Biochemist: What chemical problem does this site pose? The target is a 4Fe-4S dicluster domain-containing protein from the Bacteroidota/Chlorobiota group, and the binder is an 86-residue minibinder.
Target sequence: MAVLITDDCISCQACEVECPNNAIYAAGDEWLLGGDSHPALNDDHTYIAFDKCTECVGFHDEPQCIPACPSDAIVPDPDRQESNDELLAKKAKLDEIGR
Starting binder sequence: SRRRLERILRRARSLSDAEGLYALVEFYRIVKERLKRDSRLRRRHKRDFDEIHRMLKDHFASLWAGRSFSVSRLIDRMERFLRAIN

Predicted complex (target, then binder):
């Protein structure tokens, strides 16, 4: 499953430095994909641009952001279930177009 | 423990506001874990804990926006909270 950041977030951005896909953004910031800017997905707290999240597949055995979170605000997103093959394809696309 | 939490607050007062803010995250983490284990304590102190959460979040928002802030009121609030839960 993709991961999301809940309202338990305190916006410390400790998770941001752990993301191999540069998928984690400050509240209100536009996010980047392949050099294109996209509107912020959350204005209230740190957020994950889900199109850039591979759950660390292709880099690590498990998501690195989760243990970095001091408020346990990063949880599986049941609405974004992605297979390992889908996550690997997403990684390949990000490798091609840039993060 | 109460002594560890008291040490965190003392240390945070001796640091810069940015460094102190990061030290206070550890206080928050320990308290959150304690409230997670004890639903009566969590319900009794929910409003106080939510206020501390909001203050932390506001300070981090200020940090990233380059706005000045002081952690001293947050430390005072955490000291009052610590007395209330012991």
């Amino acid at each position: 499953m993709a991961v999301l950041i809940t309202d338990d977030c305190i916006s410390c951005q400790a998770c941001e430095v752990e993301c191999p896909n540069n998928a984690i953004y400050a509240a209100g910031d536009e996010w980047l994909l392949g050099g294109d800017s996209h509107p912020a997905l959350n204005d209230d707290h740190t957020y994950i641009a889900f199109d850039k999240c591979t759950e660390c597949v292709g880099f690590h055995d498990e998501p690195q952001c989760i243990p970095a979170c001091p408020s346990d605000a990063i949880v599986p997103d049941p609405d974004r279930q992605e297979s390992n093959d889908e996550l690997l394809a997403k990684k390949a696309k990000l490798d091609e177009i840039g993060r | 423990s109460r002594r560890r939490l008291e040490r965190i607050l003392r240390r945070a007062r001796s640091l810069s506001d940015a460094e102190g803010l990061y030290a206070l995250v550890e206080f928050y983490r320990i308290v959150k874990e304690r409230l997670k284990r004890d639903s009566r304590l969590r319900r009794r102190h929910k409003r106080d804990f939510d206020e501390i959460h909001r203050m932390l979040k506001d300070h981090f928002a200020s940090l990233w926006a380059g706005r000045s802030f002081s952690v001293s009121r947050l430390i005072d609030r955490m000291e009052r909270f610590l007395r209330a839960i012991n």

Structural biologist: The site is made of loops, and it mixes two characters. The target's I10 is greasy, with P70 nearby, while D7, D8, D44 and D72 bring negative charge, and S11 and S71 are small and polar. A binder has to cover the greasy part without leaving the acids poorly matched.

The starting binder uses two helices. On helix 2, V25 and Y28 rest on the target's I10, R29 lies against P70, and K32 forms a salt bridge with D8. On helix 3, H53 hydrogen-bonds to the backbone of D7, L56 covers I10, K57 pairs with D44, F60 covers I10, S11 and C12, and W64 hydrogen-bonds to the backbone of S11. The structures and the verdicts on binding are all computed from predicted models; none of this has been measured.

Biochemist: Trial 1 makes two replacements on helix 2, Y to H at position 22 and V to K at position 25. What do they do to the binder's affinity for the target?

Structural biologist: Nothing meaningful; predicted affinity holds steady, and the starting design stays the current lead. H22 only grazes the target's C12, as Y22 did. V25 sat on I10 and P70, whereas K25 keeps P70 but trades I10 for C12. Elsewhere, H53 loses its hydrogen bond to the D7 backbone and K32 gains one to the S71 backbone. These losses and gains may offset each other, but the pair can't be separated.

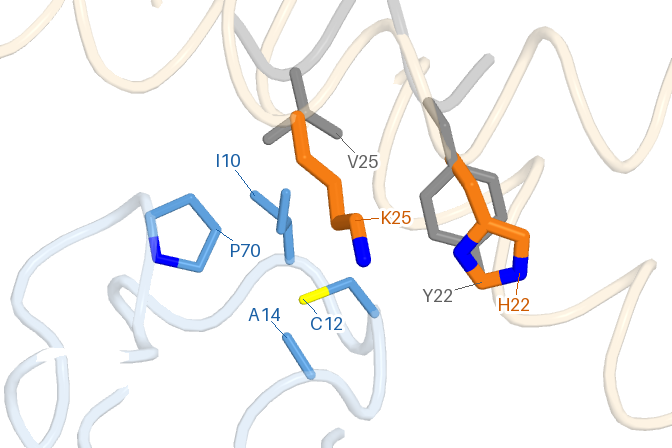
Close-up of Y to H at position 22 and V to K at position 25, with the old side chains in gray, the new ones in orange, and the target's I10, C12, A14 and P70 in blue. Each close-up shows one of several predicted models, with close polar atoms joined by dashes; the description keeps to bonds found in a majority of the models.

Biochemist: Trial 2 returns to the starting design and puts W for Y at position 22 and L for Y at position 28, both on helix 2. Would the binder bind better or worse?

Structural biologist: Worse, and by a large margin in the predictions, so the lead is unchanged. W22 now makes real contact with the target's C12. But Y28 had covered I10 and S71, and L28 merely brushes I10. R29 also loses P70, K32 stops packing against S71, and H53 loses the D7 backbone. A new salt bridge from the binder's R54 to D44 and a hydrogen bond from K32 to the S71 backbone don't compensate. Leucine's smaller, non-aromatic side chain probably covers less at position 28, though W22 may share the blame.

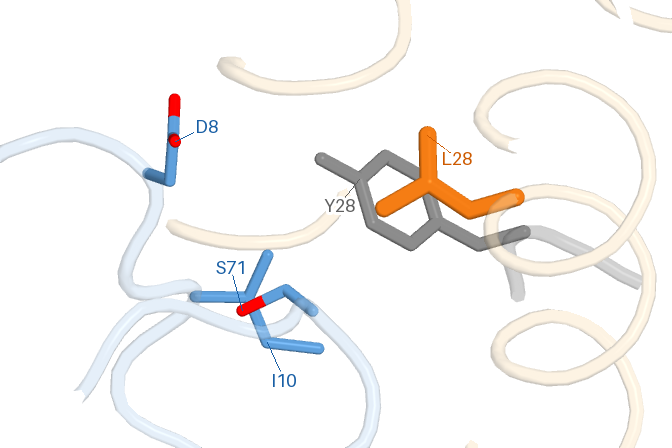
Close-up of Y to L at position 28, with the target's D8, I10 and S71.

Biochemist: Trial 3 is a single replacement on helix 3, F to L at position 60. Is that something I'd regret ordering, binding-wise?

Structural biologist: Probably; binding is predicted to get worse, though not drastically. The current lead stays. L60 still touches the same target residues as F60: I10, S11 and C12. H53 loses its bond to the D7 backbone, while Y22 and V25 both pick up contact with C12, Y22 adding a hydrogen bond to its backbone. My inference is that leucine, smaller and without a ring, fills the same place less well.

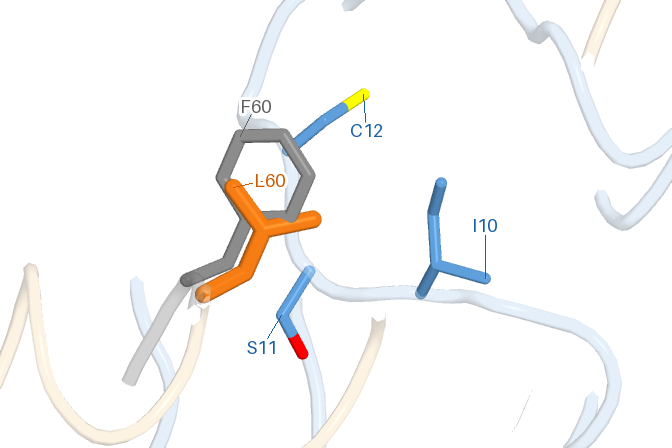
Close-up of F to L at position 60, with the target's I10, S11 and C12.

Biochemist: Trial 4 has two replacements on helix 2, R to K at position 29 and K to L at position 32. Rank the variant against the current lead: which is stronger?

Structural biologist: The variant appears stronger, so it becomes the current lead, and K29 and L32 carry forward. K29 rests on the target's P70 just as R29 did. L32 keeps K32's packing on S71 but gives up the salt bridge with D8. The listed contacts don't explain a predicted gain that comes with a lost salt bridge, and nothing here says which replacement earned it.

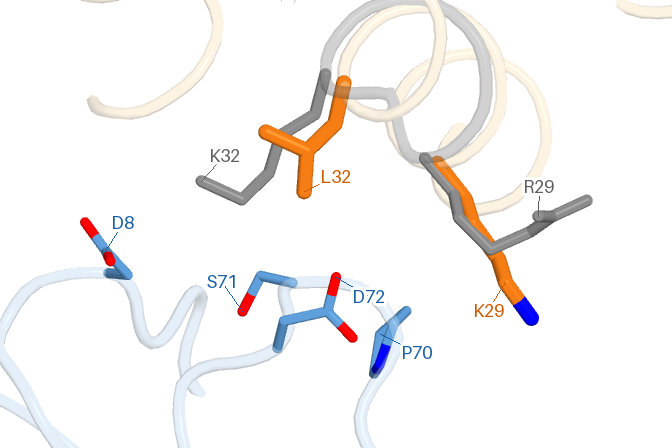
Close-up of R to K at position 29 and K to L at position 32, with the target's D8, P70, S71 and D72.

Biochemist: Trial 5 builds on that lead with A to H at position 61, on helix 3. What does it do to affinity?

Structural biologist: It raises it, according to the predictions, and H61 joins K29 and L32 in the current lead. A61 had no steady contact with the target. H61 hydrogen-bonds to S11 and to the backbone of D44, and packs against D44 as well. This is a lone replacement, so the gain belongs to it. The likely reason is that a larger, polar side chain can use polar neighbours that alanine can't.

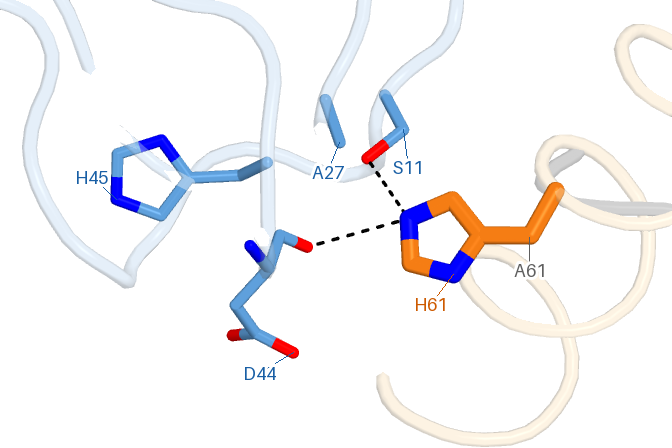
Close-up of A to H at position 61, with the target's S11, A27, D44 and H45.

Biochemist: Trial 6 swaps K for E at position 57, also on helix 3. Would the binder bind better or worse?

Structural biologist: Much worse, the models suggest, and the lead stands. K57 lies on the target's I10 and forms a salt bridge with D44. E57 keeps the I10 contact but loses the salt bridge. Placing a negative charge among the target's acids probably adds repulsion where there was attraction.

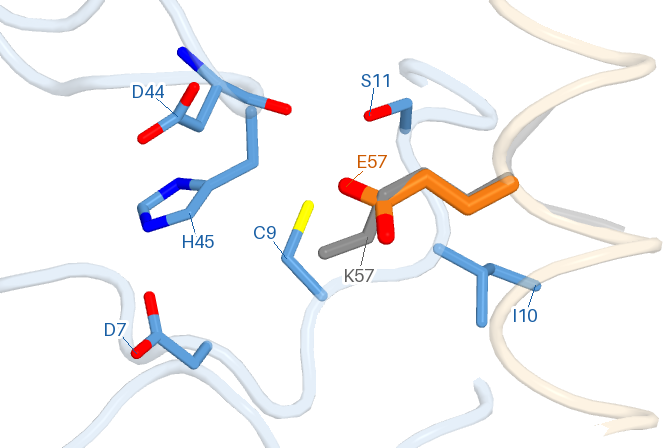
Close-up of K to E at position 57, with the target's D7, C9, I10, S11, D44 and H45.

Biochemist: Trial 7 revisits position 32 on helix 2, this time L to M. Is that one I'd regret ordering?

Structural biologist: Not really; predicted binding is unchanged, and L32 stays in the lead. Both side chains pack on the target's S71. They are uncharged, greasy and similar in size, which probably explains why they look interchangeable.

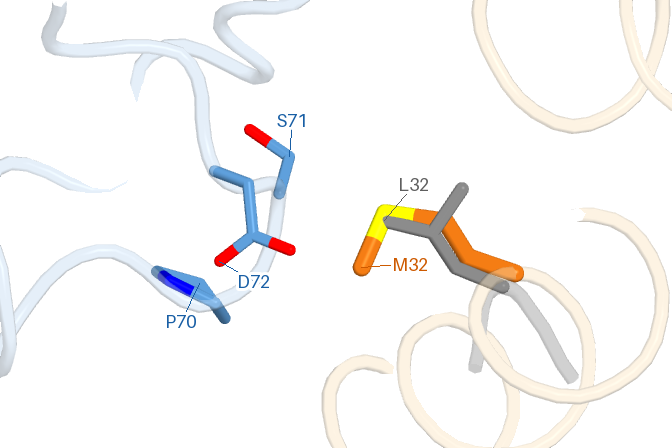
Close-up of L to M at position 32, with the target's P70, S71 and D72.

Biochemist: Trial 8 pairs Y to G at position 28, on helix 2, with L to F at position 56, on helix 3. Which ranks higher, the variant or the current lead?

Structural biologist: The current lead, by a wide predicted margin. Y28 covers the target's I10 and S71, and G28 reaches neither. F56 still packs on I10, as L56 did. Glycine has no side chain to cover anything, so its loss is the likelier cause, but with both positions changed that remains an inference.

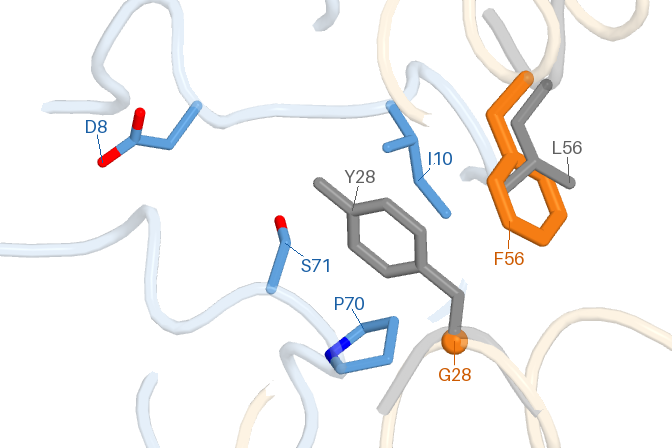
Close-up of Y to G at position 28 and L to F at position 56, with the target's D8, I10, P70 and S71.

Biochemist: Trial 9 takes position 22 alone, Y to M on helix 2. What happens to affinity?

Structural biologist: Nothing meaningful; it is predicted to hold steady, and Y22 remains in the lead. Y22 only skims the target's C12, and M22 has no steady contact at all. So slight a touch was probably contributing little.

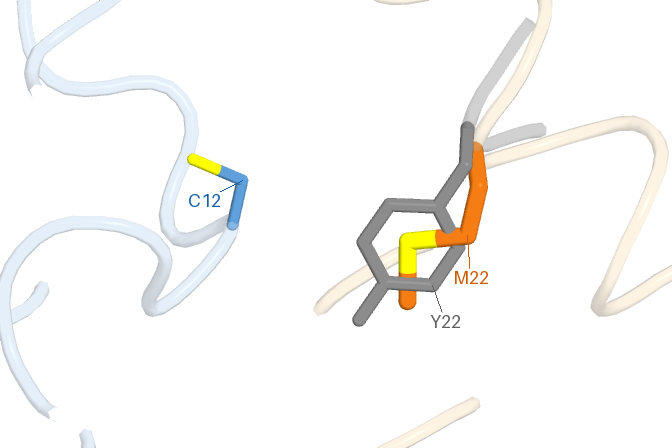
Close-up of Y to M at position 22, with the target's C12.

Biochemist: Trial 10 changes two neighbours on helix 3, L to H at position 56 and K to Q at position 57. Better or worse?

Structural biologist: Worse, and strongly so in the predictions; the lead is kept. H56 still packs on the target's I10, as L56 did. Q57 also stays on I10 and gains hydrogen bonds to the backbones of C9 and D44, but the salt bridge with D44 is gone. Neutral glutamine probably can't replace lysine's charge, though H56 could be part of the trouble.

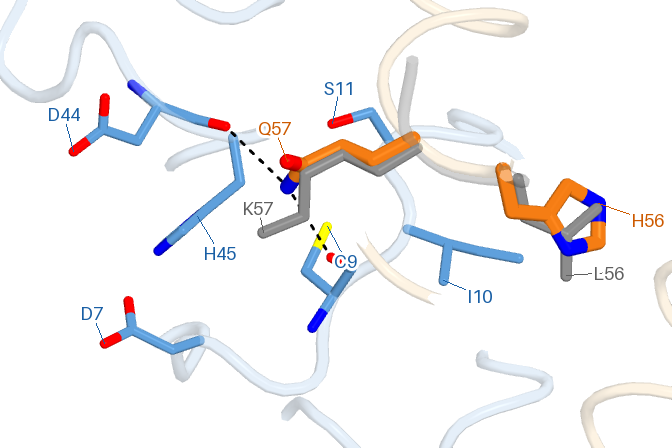
Close-up of L to H at position 56 and K to Q at position 57, with the target's D7, C9, I10, S11, D44 and H45.

Biochemist: Trial 11 reverses a charge, D to R at position 50 on helix 3. Would I regret ordering it?

Structural biologist: Not on binding grounds; the prediction is no real change, so D50 stays. Neither D50 nor R50 has a steady contact with the target. The position is probably too remote for even a reversed charge to count for much.

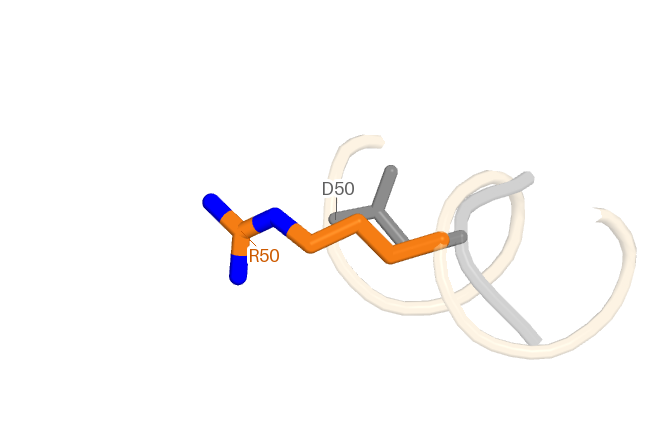
Close-up of D to R at position 50, with no target residue close enough to be drawn.

Biochemist: Trial 12 replaces H with I at position 53 and W with F at position 64, both on helix 3. How does it rank against the current lead?

Structural biologist: The lead is predicted to bind far more strongly. H53 hydrogen-bonds to the backbone of the target's D7 and packs on D8; I53 just grazes D7, C9 and I10. W64 hydrogen-bonds to the backbone of S11 and packs on Q13; F64 keeps Q13 and adds C12 but loses the bond. Neither new side chain can hydrogen-bond, which is a plausible reason for the drop, but the two losses can't be weighed separately.

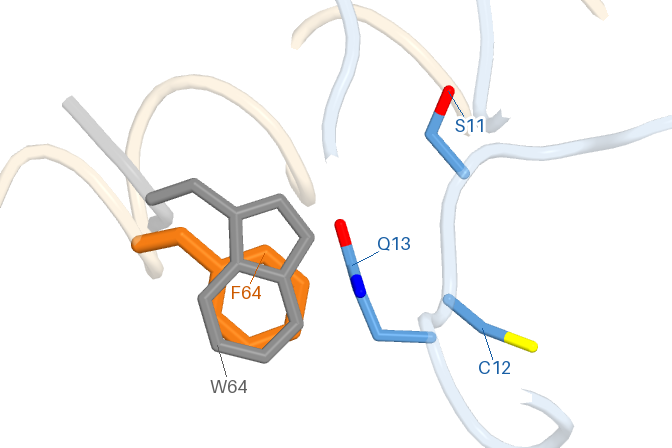
Close-up of W to F at position 64, with the target's S11, C12 and Q13.

Biochemist: Trial 13 is Y to F at position 22, on helix 2. What does that do to affinity?

Structural biologist: Very little; it is expected to stay level, and the lead doesn't change. F22 grazes the target's C12 much as Y22 does. The two differ only by a hydroxyl, which seems to matter little here.

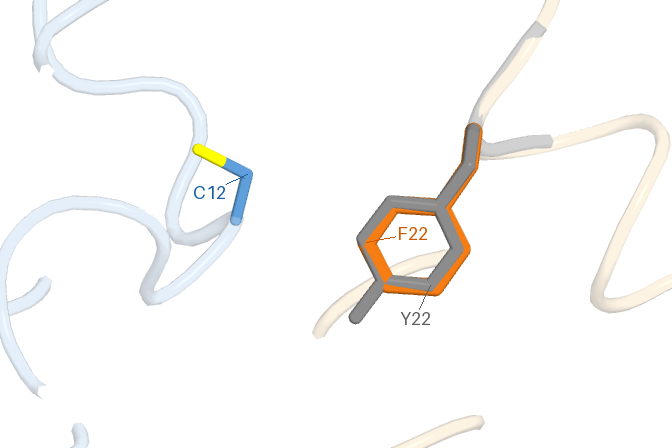
Close-up of Y to F at position 22, with the target's C12.

Biochemist: Trial 14 puts Q for F at position 60 on helix 3. Better or worse?

Structural biologist: Far worse, by prediction, and F60 stays. In the lead, F60 covers the target's I10, S11 and C12. With Q60, the modelling gives no binding position it can trust, so there are no new contacts to interpret. A polar amide is probably a poor stand-in for an aromatic ring beside I10.

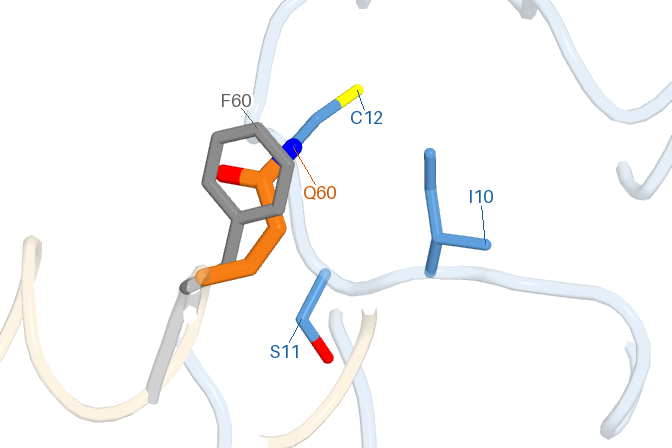
Close-up of F to Q at position 60, the variant laid onto the earlier design's pose, with the target's I10, S11 and C12.

Biochemist: Trial 15 tries Y to N at position 22 on helix 2. Is it one to regret?

Structural biologist: No; binding is predicted to be about the same, and the lead stands. N22 loses even the light touch on the target's C12. Since a small polar residue is tolerated, this spot probably sits at the edge of the interface.

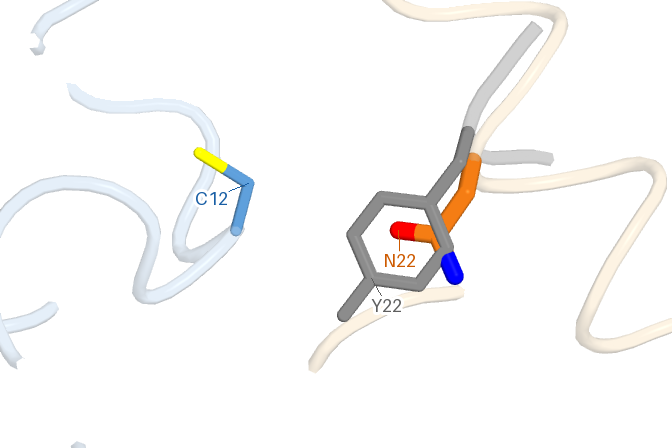
Close-up of Y to N at position 22, with the target's C12.

Biochemist: Trial 16 combines H to R at position 53 with K to F at position 57, both on helix 3. Which binds more strongly, this or the current lead?

Structural biologist: The current lead, by a large predicted margin. There, H53 bonds to the D7 backbone and packs on D8, while K57 covers I10 and pairs with D44. The variant yields no dependable placement on the target, so its contacts can't be read. Phenylalanine can't supply the charge that K57 offers D44, which may be part of the reason, but R53 changed as well.

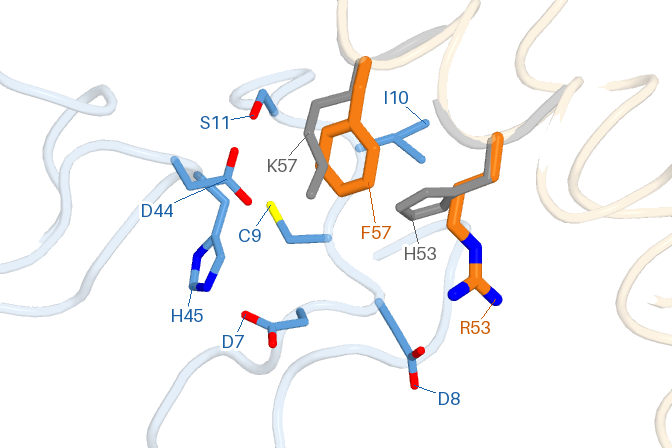
Close-up of H to R at position 53 and K to F at position 57, the variant laid onto the earlier design's pose, with the target's D7, D8, C9, I10, S11, D44 and H45.

Biochemist: Trial 17 keeps the charge at position 57 on helix 3, K to R. What does it do to affinity?

Structural biologist: Nothing meaningful; predicted affinity is level, so K57 stays. R57 exchanges the salt bridge with the target's D44 for one with D7. It also hydrogen-bonds to the backbones of D7, C9 and D44, and packs on I10 and H45, while H53 gains a bond to the D8 backbone. The retained positive charge probably explains why nothing is lost; the contacts don't show why so many additions bring no gain.

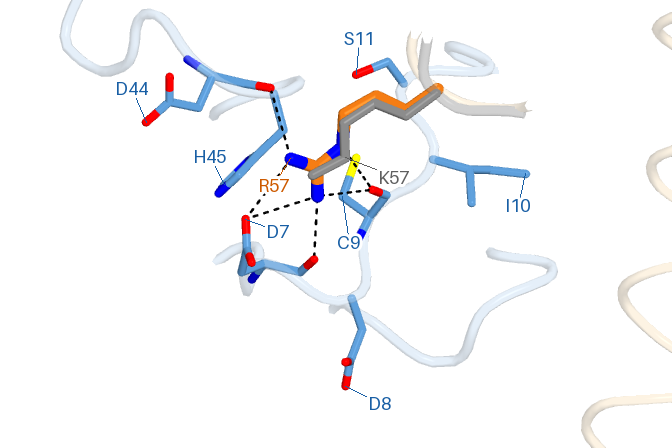
Close-up of K to R at position 57, with the target's D7, D8, C9, I10, S11, D44 and H45.

Biochemist: Which design finishes as the overall best?

Structural biologist: The one from trial 5, which is the starting design with K29, L32 and H61. It is predicted to bind better than the start, and its modelled interface is a confident one.
Final binder sequence: SRRRLERILRRARSLSDAEGLYALVEFYKIVLERLKRDSRLRRRHKRDFDEIHRMLKDHFHSLWAGRSFSVSRLIDRMERFLRAIN

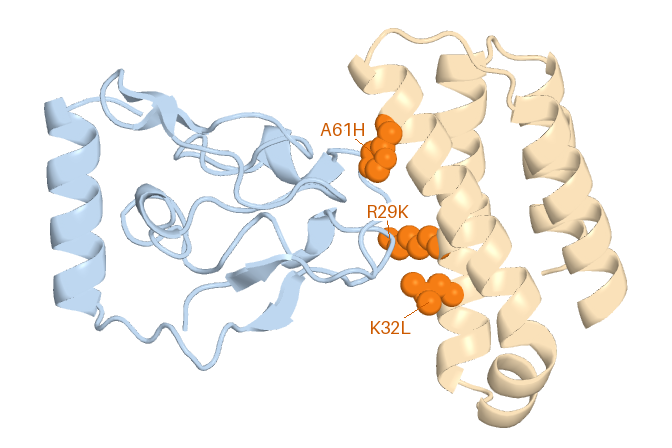
The whole final complex, with the target in pale blue, the binder in pale orange, and the side chains that differ from the start as orange spheres.

Biochemist: So what does this target want from a binder?

Structural biologist: The predictions favor an aromatic at position 60, over the target's I10, S11 and C12: leucine costs something there and glutamine a great deal. Position 57 wants a positive charge facing the acids. Lysine and arginine look equal, glutamate is very poor, and glutamine and phenylalanine failed only in company with other changes. At position 61, histidine is worth having for S11 and D44.

Other advice is less certain, because the replacements came in pairs. Keep Y28 over I10 and S71, H53 at D7 and D8, and W64 at S11; every variant that altered them fell far behind. L56 belongs on I10, though its own share was never isolated. At position 32, leucine or methionine suits S71, and K29 holds P70, but the credit for K29 and L32 is shared.

Positions 22 and 50 are poor places to look for gains: single replacements there changed nothing much. Above all, avoid negative charge beside the target's acids, and avoid giving up the ring over I10. And don't judge a variant by how many contacts it adds, since R57 added several without any predicted benefit.